The target is DUF952 domain-containing protein.

Target sequence: MAATSKTAFKILSADQWAEWQKTGTFAGASIDLTDGYIHLSTAQTAGETFEKYFAGQQNLVVVEVDLAQLGDAIKWEPSRGGALFPHVYGSIPSNAVLRSWDKVDSQLFETLLKDSA

Starting minibinder sequence: GPFLAPLSEKQMRNAIQHLRKGEPIDEAPAIRLDAMEKARGSLSARKRALLDELMREIEKARR

The predicted pose of the binder on its target:
């Protein structure tokens, strides 16, 4: 799989998604703000992250982001293990959002990843 | 980009509190939590206790 892709995913709370829609931009979740960049996931890594750490949690939203809309703010950087992950240095405008899904559980997440290709 | 550090004690406490309120945690990189579990013997006693508590809350939500 190529290290870079045209889209990437963010797992959010319903409250975070509502605020993003209200303000028109997403500045990052708590850990993104601490790290200084917004963490996104590829289709492959998003599924693994969801199953291991998010399955069963309520009020989850998944957002698919068009990385072309982010220009130089998007950077593909190595994480522990060496694989490149998409990071956003800046905020994400609402017009970069391709699709969103609410009330996401494991079954819906697996389906949306297959359909996003 | 910056090397991903292990979660801090504050970050773990915040995640635990979210789960106890029925709210989802922030998206933590799975690698960060996975790496902490694999290297748990090198964590301080306080961080190990917090990691165990966080993983219990994640598992409760899974059920």
């Amino acid at each position: 799989m190529a290290a870079t892709s045209k889209t990437a995913f963010k797992i959010l709370s319903a409250d975070q998604w509502a605020e993003w829609q209200k303000t028109g931009t997403f500045a990052g979740a708590s850990i993104d703000l601490t790290d200084g960049y917004i963490h996104l996931s590829t289709a492959q890594t998003a599924g693994e992250t969801f199953e291991k750490y998010f399955a069963g949690q309520q009020n989850l939203v998944v957002v698919e982001v068009d990385l072309a809309q982010l220009g130089d703010a998007i950077k593909w950087e190595p994480s522990r293990g060496g694989a490149l992950f998409p990071h956003v240095y800046g905020s994400i405008p609402s017009n970069a959002v391709l699709r969103s899904w609410d009330k996401v559980d494991s079954q819906l997440f697996e389906t949306l990843l297959k359909d996003s290709a | 980009g910056p090397f991903l550090a292990p979660l801090s004690e504050k970050q773990m406490r915040n995640a635990i509190q979210h789960l106890r309120k029925g709210e989802p945690i922030d998206e933590a990189p799975a690698i960060r939590l996975d790496a902490m579990e694999k290297a748990r013997g090198s964590l301080s006693a306080r961080k190990r206790a917090l990691l165990d508590e966080l993983m219990r809350e994640i598992e409760k939500a899974r059920r």

All structures and outcomes here are computed predictions rather than measurements, and real binding may differ.

What does p.Glu27Gln do to the binder, whose glutamate in helix 2 forms a salt bridge with target Lys10 and a hydrogen bond to the backbone of target Ile11? Predicted affinity falls sharply, and the starting sequence remains the working design. The mutant cannot be placed reliably, suggesting that this design depends on the charge pairing.

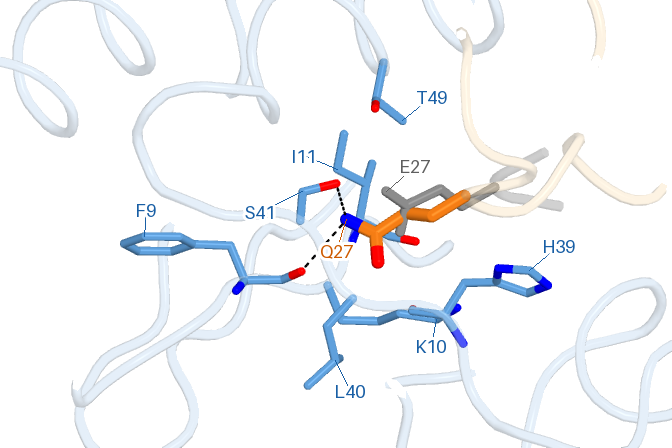
Binder p.Glu27Gln near target Lys10, Ile11 and Ser41, with the old side chain gray, the new one orange and target residues blue. Only one of the repeated predictions is pictured each time, with dashes for its possible hydrogen bonds; a bond that most other predictions lack is treated as absent in the text.

How does the binder fare with p.Leu4Asp and p.Ala28Gly, where the loop leucine grazes the target around Ser79 and Arg80, and the helix 2 alanine grazes target Phe54? Predicted binding is improved, and both substitutions enter the working design. Asp4 hydrogen-bonds to the backbone of target Arg80, Gly28 brushes target Ile31 and His39, and binder Phe3 settles against target Tyr37, Glu77 and Pro78. Better loop anchoring may explain the gain, though neither substitution is isolated.

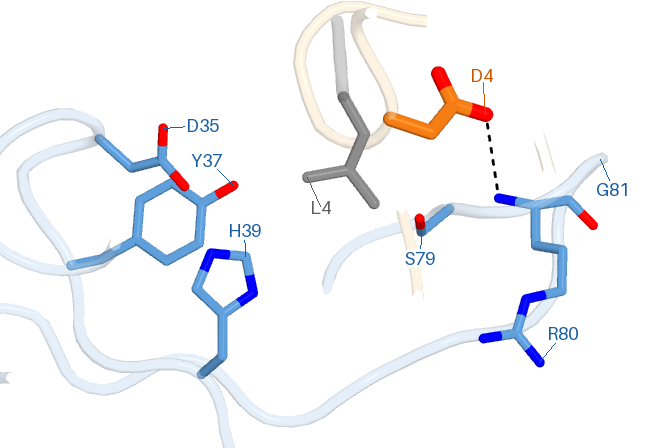
Binder p.Leu4Asp beside target Tyr37, Ser79 and Arg80.

What follows from combining p.Asp26Glu, p.Glu27Gln and p.Ala61Val? Binder Asp26, in a loop, hydrogen-bonds to target Gln16 and Ser30, Glu27 pairs with target Lys10, and Ala61 in helix 3 skims target Gly56 and Gln57. The modelled interaction gets much weaker, so the mutant is dropped. No dependable complex emerges; losing the charge at position 27 is again a plausible cause.

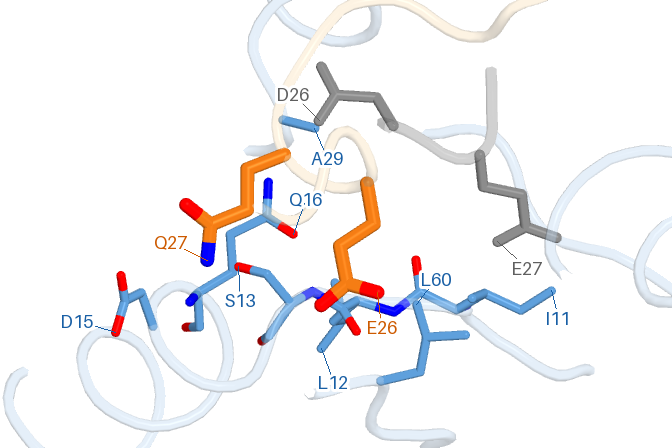
Binder p.Glu27Gln and p.Asp26Glu, overlaid on the earlier pose near target Ile11, Gln16 and Ala29.

Binder Pro29 rests against target Ile31 early in helix 2, so what does p.Pro29Val do? It is predicted to be highly beneficial and joins the working design. Valine keeps that contact, while binder Asp26 also reaches target Ile31 and binder Asp4 hydrogen-bonds to target Ser79. Some packing is lost elsewhere. Removing the proline ring may let the backbone settle better, but the contacts alone hardly explain so large a gain.

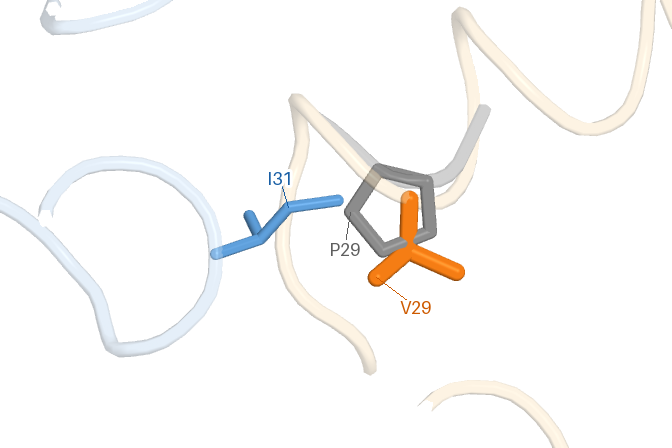
Binder p.Pro29Val next to target Ile31.

With Val29 in place, what comes of p.Asp26Glu, p.Glu27Gln and p.Ala61Val? Binder Asp26 now touches target Gln16, Ala29 and Ile31, Glu27 still pairs with target Lys10, and Ala61 scarcely reaches the target. Predicted affinity rises, and all three are carried forward. Glu26 hydrogen-bonds to the target backbone at Ser30 and Ile31. Gln27 does so at Phe9 and Ile11 and also bonds to target Ser41, while Val61 lies against target Gly56 and Gln57. Unlike a carboxylate, an amide can donate hydrogen bonds, which may offset the lost salt bridge. The same trio was deleterious with Pro29, so its value evidently depends on position 29.

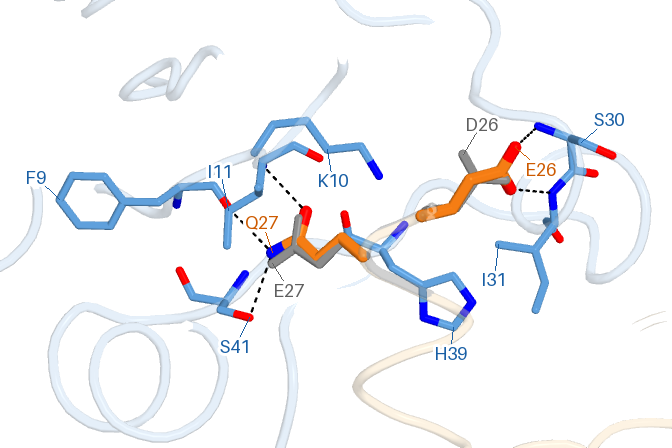
Binder p.Glu27Gln and p.Asp26Glu among target Phe9, Ile11, Ser30, Ile31 and Ser41.

What is the effect of p.Gln11Asp, p.Glu26Leu and p.Ile31Met? Binder Gln11 in helix 1 grazes target Ile31 and Thr34, Glu26 bonds to the target backbone, and binder Ile31 in helix 2 meets target His39 and Phe85. This mutant underperforms in silico. Asp11 stays peripheral, Leu26 packs without hydrogen bonding, and Met31 retains only target Phe85. Leucine's inability to replace the polar contacts probably contributes.

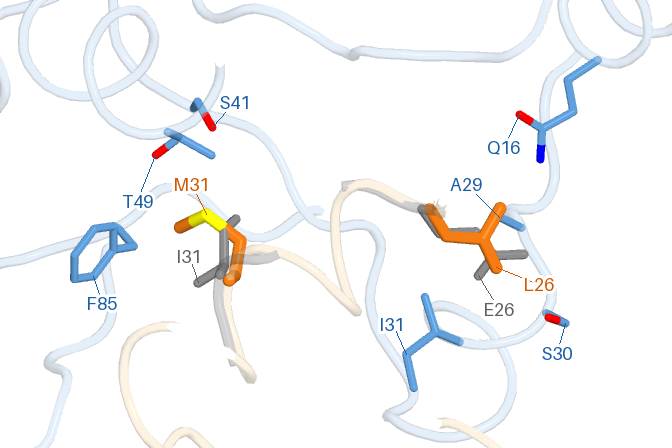
Binder p.Glu26Leu and p.Ile31Met with target Ala29, Ser30, Ile31 and Phe85.

How do p.Leu7Phe and p.Ala35Phe compare with a loop leucine that brushes target Ile31 and a helix 2 alanine that sits against target Arg80? Predicted binding is reduced. Phe7 gains no real contact, Phe35 meets target Ser79 and Phe85 instead, and binder Glu37 loses its hydrogen bond to target Tyr53. Extra bulk may nudge helix 2 out of place.

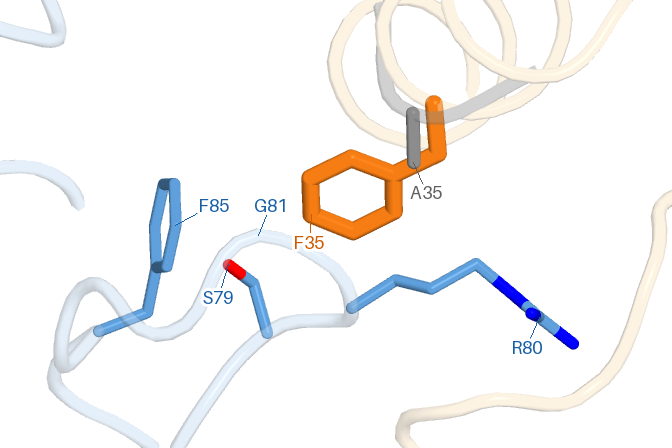
Binder p.Ala35Phe near target Ser79, Arg80 and Phe85.

What happens with p.Gly28Ala and p.Val61Ala, given that the glycine lightly touches target Ile31 and His39 and the valine covers target Gly56 and Gln57? The pair is predicted to be strongly deleterious, and no trustworthy arrangement results. An added methyl at position 28 could crowd the interface while position 61 loses packing, but the two effects cannot be separated.

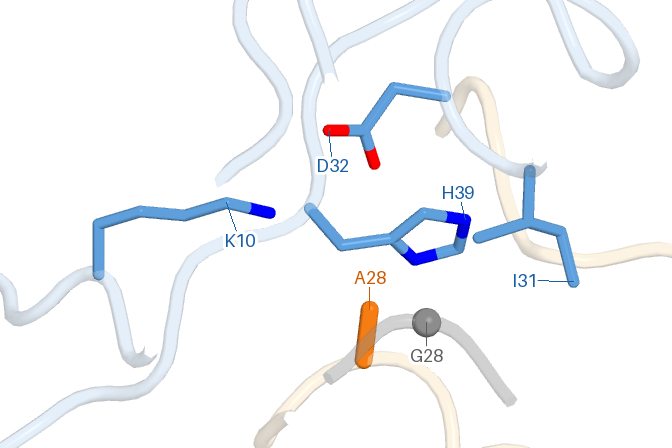
Binder p.Gly28Ala, overlaid on the earlier pose beside target Ile31 and His39.

Binder Arg62 in helix 3 hydrogen-bonds to the backbone of target Glu51 and Lys52, so how does p.Arg62Pro fare? Predicted affinity falls steeply, leaving the binder's placement uncertain. Proline cannot donate those hydrogen bonds and may also distort the end of the helix.

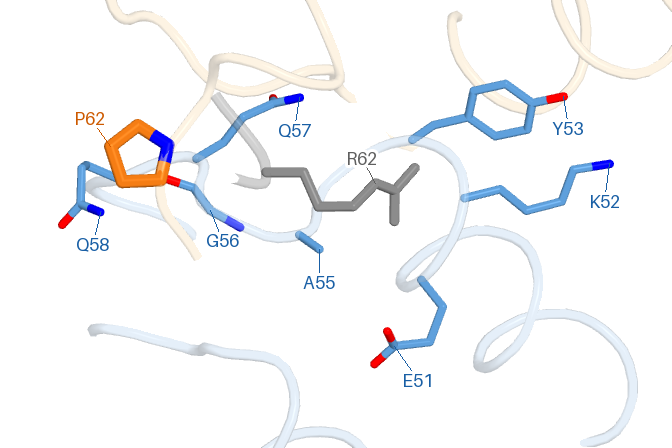
Binder p.Arg62Pro, overlaid on the earlier pose near target Glu51 and Lys52.

What does p.Leu19Val do where helix 1 leans on target Gln57? The modelled interaction gets weaker. Valine hardly reaches that glutamine, and the backbone of binder Ile25 loses its hydrogen bond to it. Leucine's longer reach may help hold target Gln57 in position.

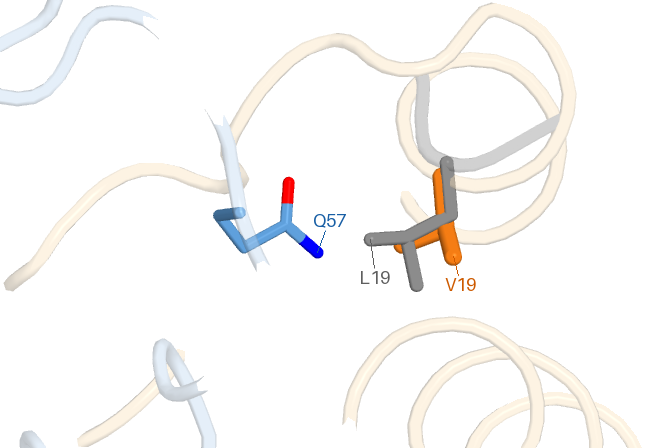
Binder p.Leu19Val beside target Gln57.

How does helix 2 respond to p.Arg32Asp, p.Asp34Glu and p.Glu37Leu? Binder Arg32 and Asp34 form salt bridges with target Asp35 and Lys52, respectively, and binder Asp34 and Glu37 hydrogen-bond to target Tyr53. Predicted binding is greatly reduced, with no reliable complex to inspect. Asp32 would probably repel target Asp35, and the Leu37 side chain cannot hydrogen-bond, though each substitution's share is unknown.

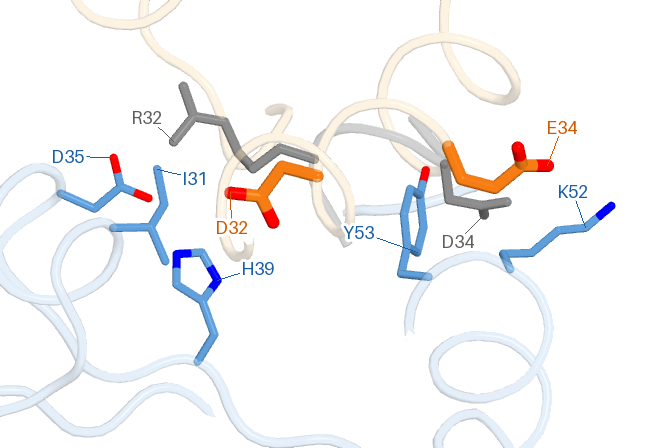
Binder p.Asp34Glu and p.Arg32Asp with target Asp35, Lys52 and Tyr53.

What about p.Asp4Glu, p.Leu19Gly and p.Glu26Tyr, at positions that respectively pair with target Arg80, rest on target Gln57 and bond to target Ser30 and Ile31? The mutant underperforms badly in silico, and its contacts cannot be assigned with confidence. Glycine removes the leucine's packing and may loosen helix 1, while tyrosine is unlikely to reproduce glutamate's bonding geometry.

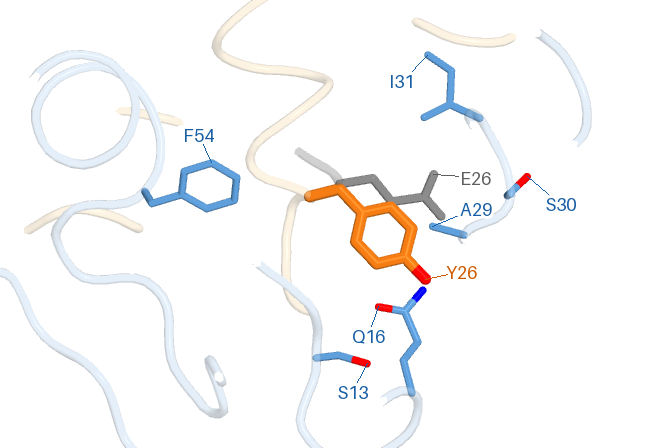
Binder p.Glu26Tyr, overlaid on the earlier pose near target Ala29, Ser30 and Ile31.

What results from p.Leu19Ile, p.Gln27Ile and p.Ala39Lys? Binder Leu19 touches target Gln57, Gln27 hydrogen-bonds to target Phe9, Ile11 and Ser41, and Ala39 in helix 2 touches target Arg80. The modelled interaction becomes far weaker. Ile19 has no consistent partner, Lys39 still meets target Arg80, and Ile27 lies against target Lys10, His39, Ser41 and Phe54 without hydrogen bonds. Leaving that polar site unsatisfied is a likely cost, alongside the lost contact at position 19.

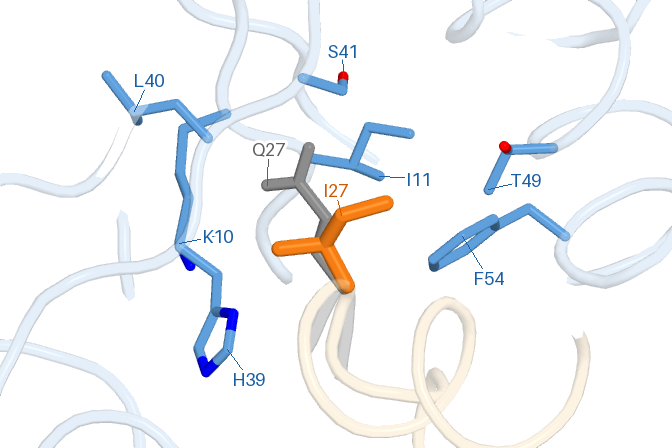
Binder p.Gln27Ile among target Lys10, His39, Ser41 and Phe54.

How does p.Ile25Ser affect a loop residue that packs against target Phe54 and bonds through its backbone to target Gln57? It is predicted to be severely deleterious, and the binder finds no well-defined position. Serine has the same backbone groups, so lost hydrophobic contact with the aromatic ring is the likelier explanation.

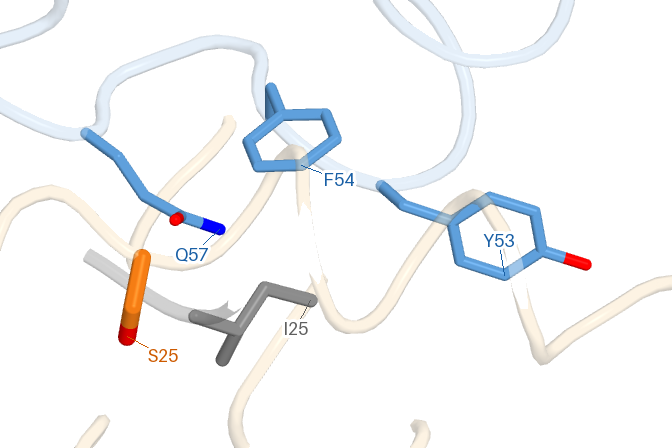
Binder p.Ile25Ser, overlaid on the earlier pose beside target Phe54 and Gln57.

What do p.Gln27Asn and p.Ile31Thr do, when the glutamine bonds to target Phe9, Ile11 and Ser41 and the isoleucine contacts target His39 and Phe85? Predicted affinity falls a long way, and the complex is too uncertain to read. Asparagine keeps the amide but may not reach its partners, while threonine offers less nonpolar surface. Either could be responsible.

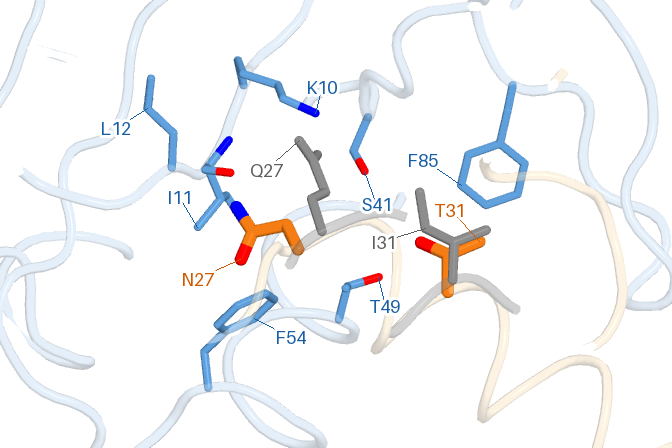
Binder p.Gln27Asn and p.Ile31Thr, overlaid on the earlier pose near target Ile11, Ser41 and Phe85.

How do the binder's ends take p.Phe3Tyr and p.Arg62Phe? Its Phe3 lies against target Tyr37, Glu77, Pro78 and His87, and its Arg62 bonds to the target backbone at Glu51 and Lys52. Predicted binding is much reduced. Tyr3 gains a backbone hydrogen bond to target Tyr37 but leaves Pro78, and binder Asp4 loses its salt bridge. Phe62 touches target Lys52, Tyr53 and Ala55 without hydrogen bonding. As with proline, the missing donor at position 62 may matter, although Tyr3 could contribute.

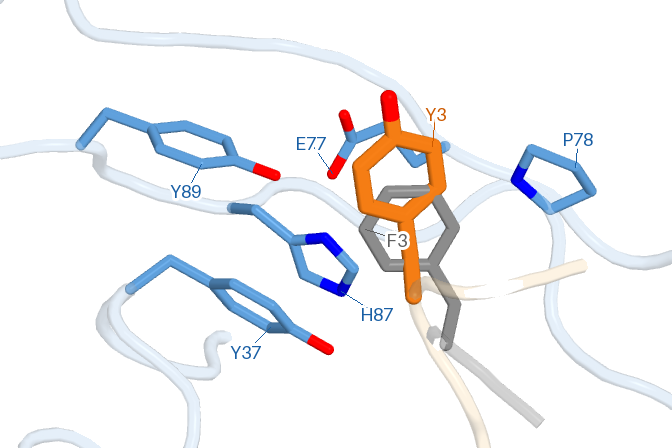
Binder p.Phe3Tyr with target Tyr37, Glu77, Pro78 and His87.

What comes of p.Asp4Tyr and p.Ile31Met, replacing the partner of target Arg80 and the residue against target His39 and Phe85? The combination is predicted to be roughly neutral, and the working design is retained. Tyr4 spreads across target Tyr37, His39, Ser79 and Phe85 and hydrogen-bonds to target His87, while Met31 keeps only target Phe85. The new aromatic packing may balance the lost contacts.

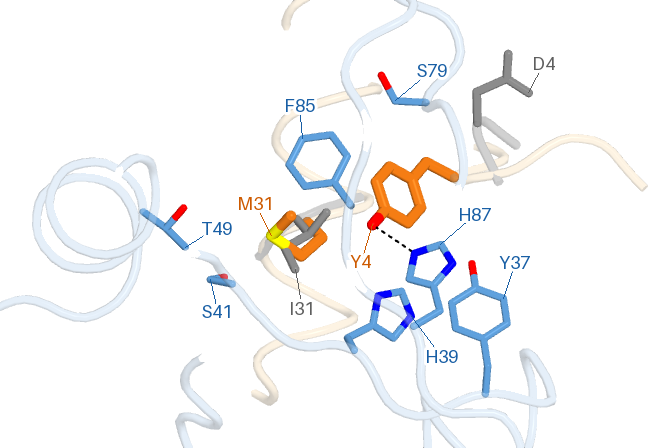
Binder p.Asp4Tyr and p.Ile31Met among target Tyr37, His39, Phe85 and His87.

The best design overall carries p.Leu4Asp, p.Asp26Glu, p.Glu27Gln, p.Ala28Gly, p.Pro29Val and p.Ala61Val, and it far outperforms the start in silico.

Final sequence: GPFDAPLSEKQMRNAIQHLRKGEPIEQGVAIRLDAMEKARGSLSARKRALLDELMREIEKVRR

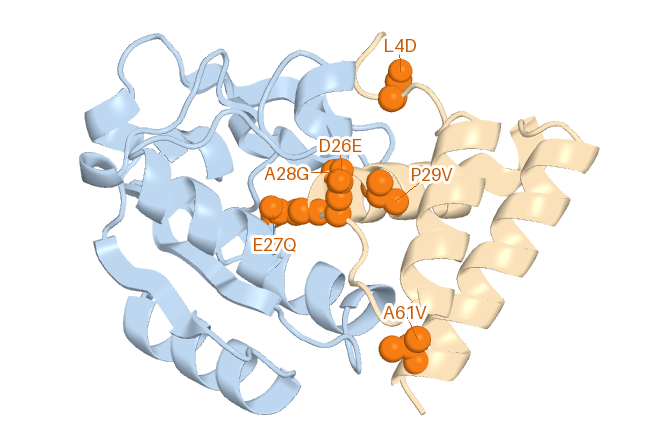
The final complex, with the target pale blue, the binder pale orange and side chains that differ from the start as orange spheres.

The predictions favor a binder anchored by the loop leading into helix 2 and that helix's first turns. They prefer hydrophobic Ile25 against target Phe54, Val29 against target Ile31, and polar Glu26 and Gln27 reaching the target backbone. Gln27 is favored only in a design that also has Val29; with Pro29, designs keeping Glu27 do far better. Further along, the favored design matches binder Arg32 and Asp34 to target Asp35 and Lys52, and surrounds target Tyr53 with binder Ala30, Leu33, Glu37, Met55 and Ile58.

At the edges, the predictions favor binder Leu19 and Val61 by target Gln57, Phe3 by target Tyr37, and hydrogen-bonding Arg62. Binder position 4 appears to accept either a salt bridge or aromatic packing. The clearest things to avoid are a shorter side chain at binder position 19, a small polar one at 25, and proline at 29 or 62. Combined substitutions also argue, less directly, against nonpolar residues at 26 or 27, added bulk at 28 or 35, and a reversed charge at 32.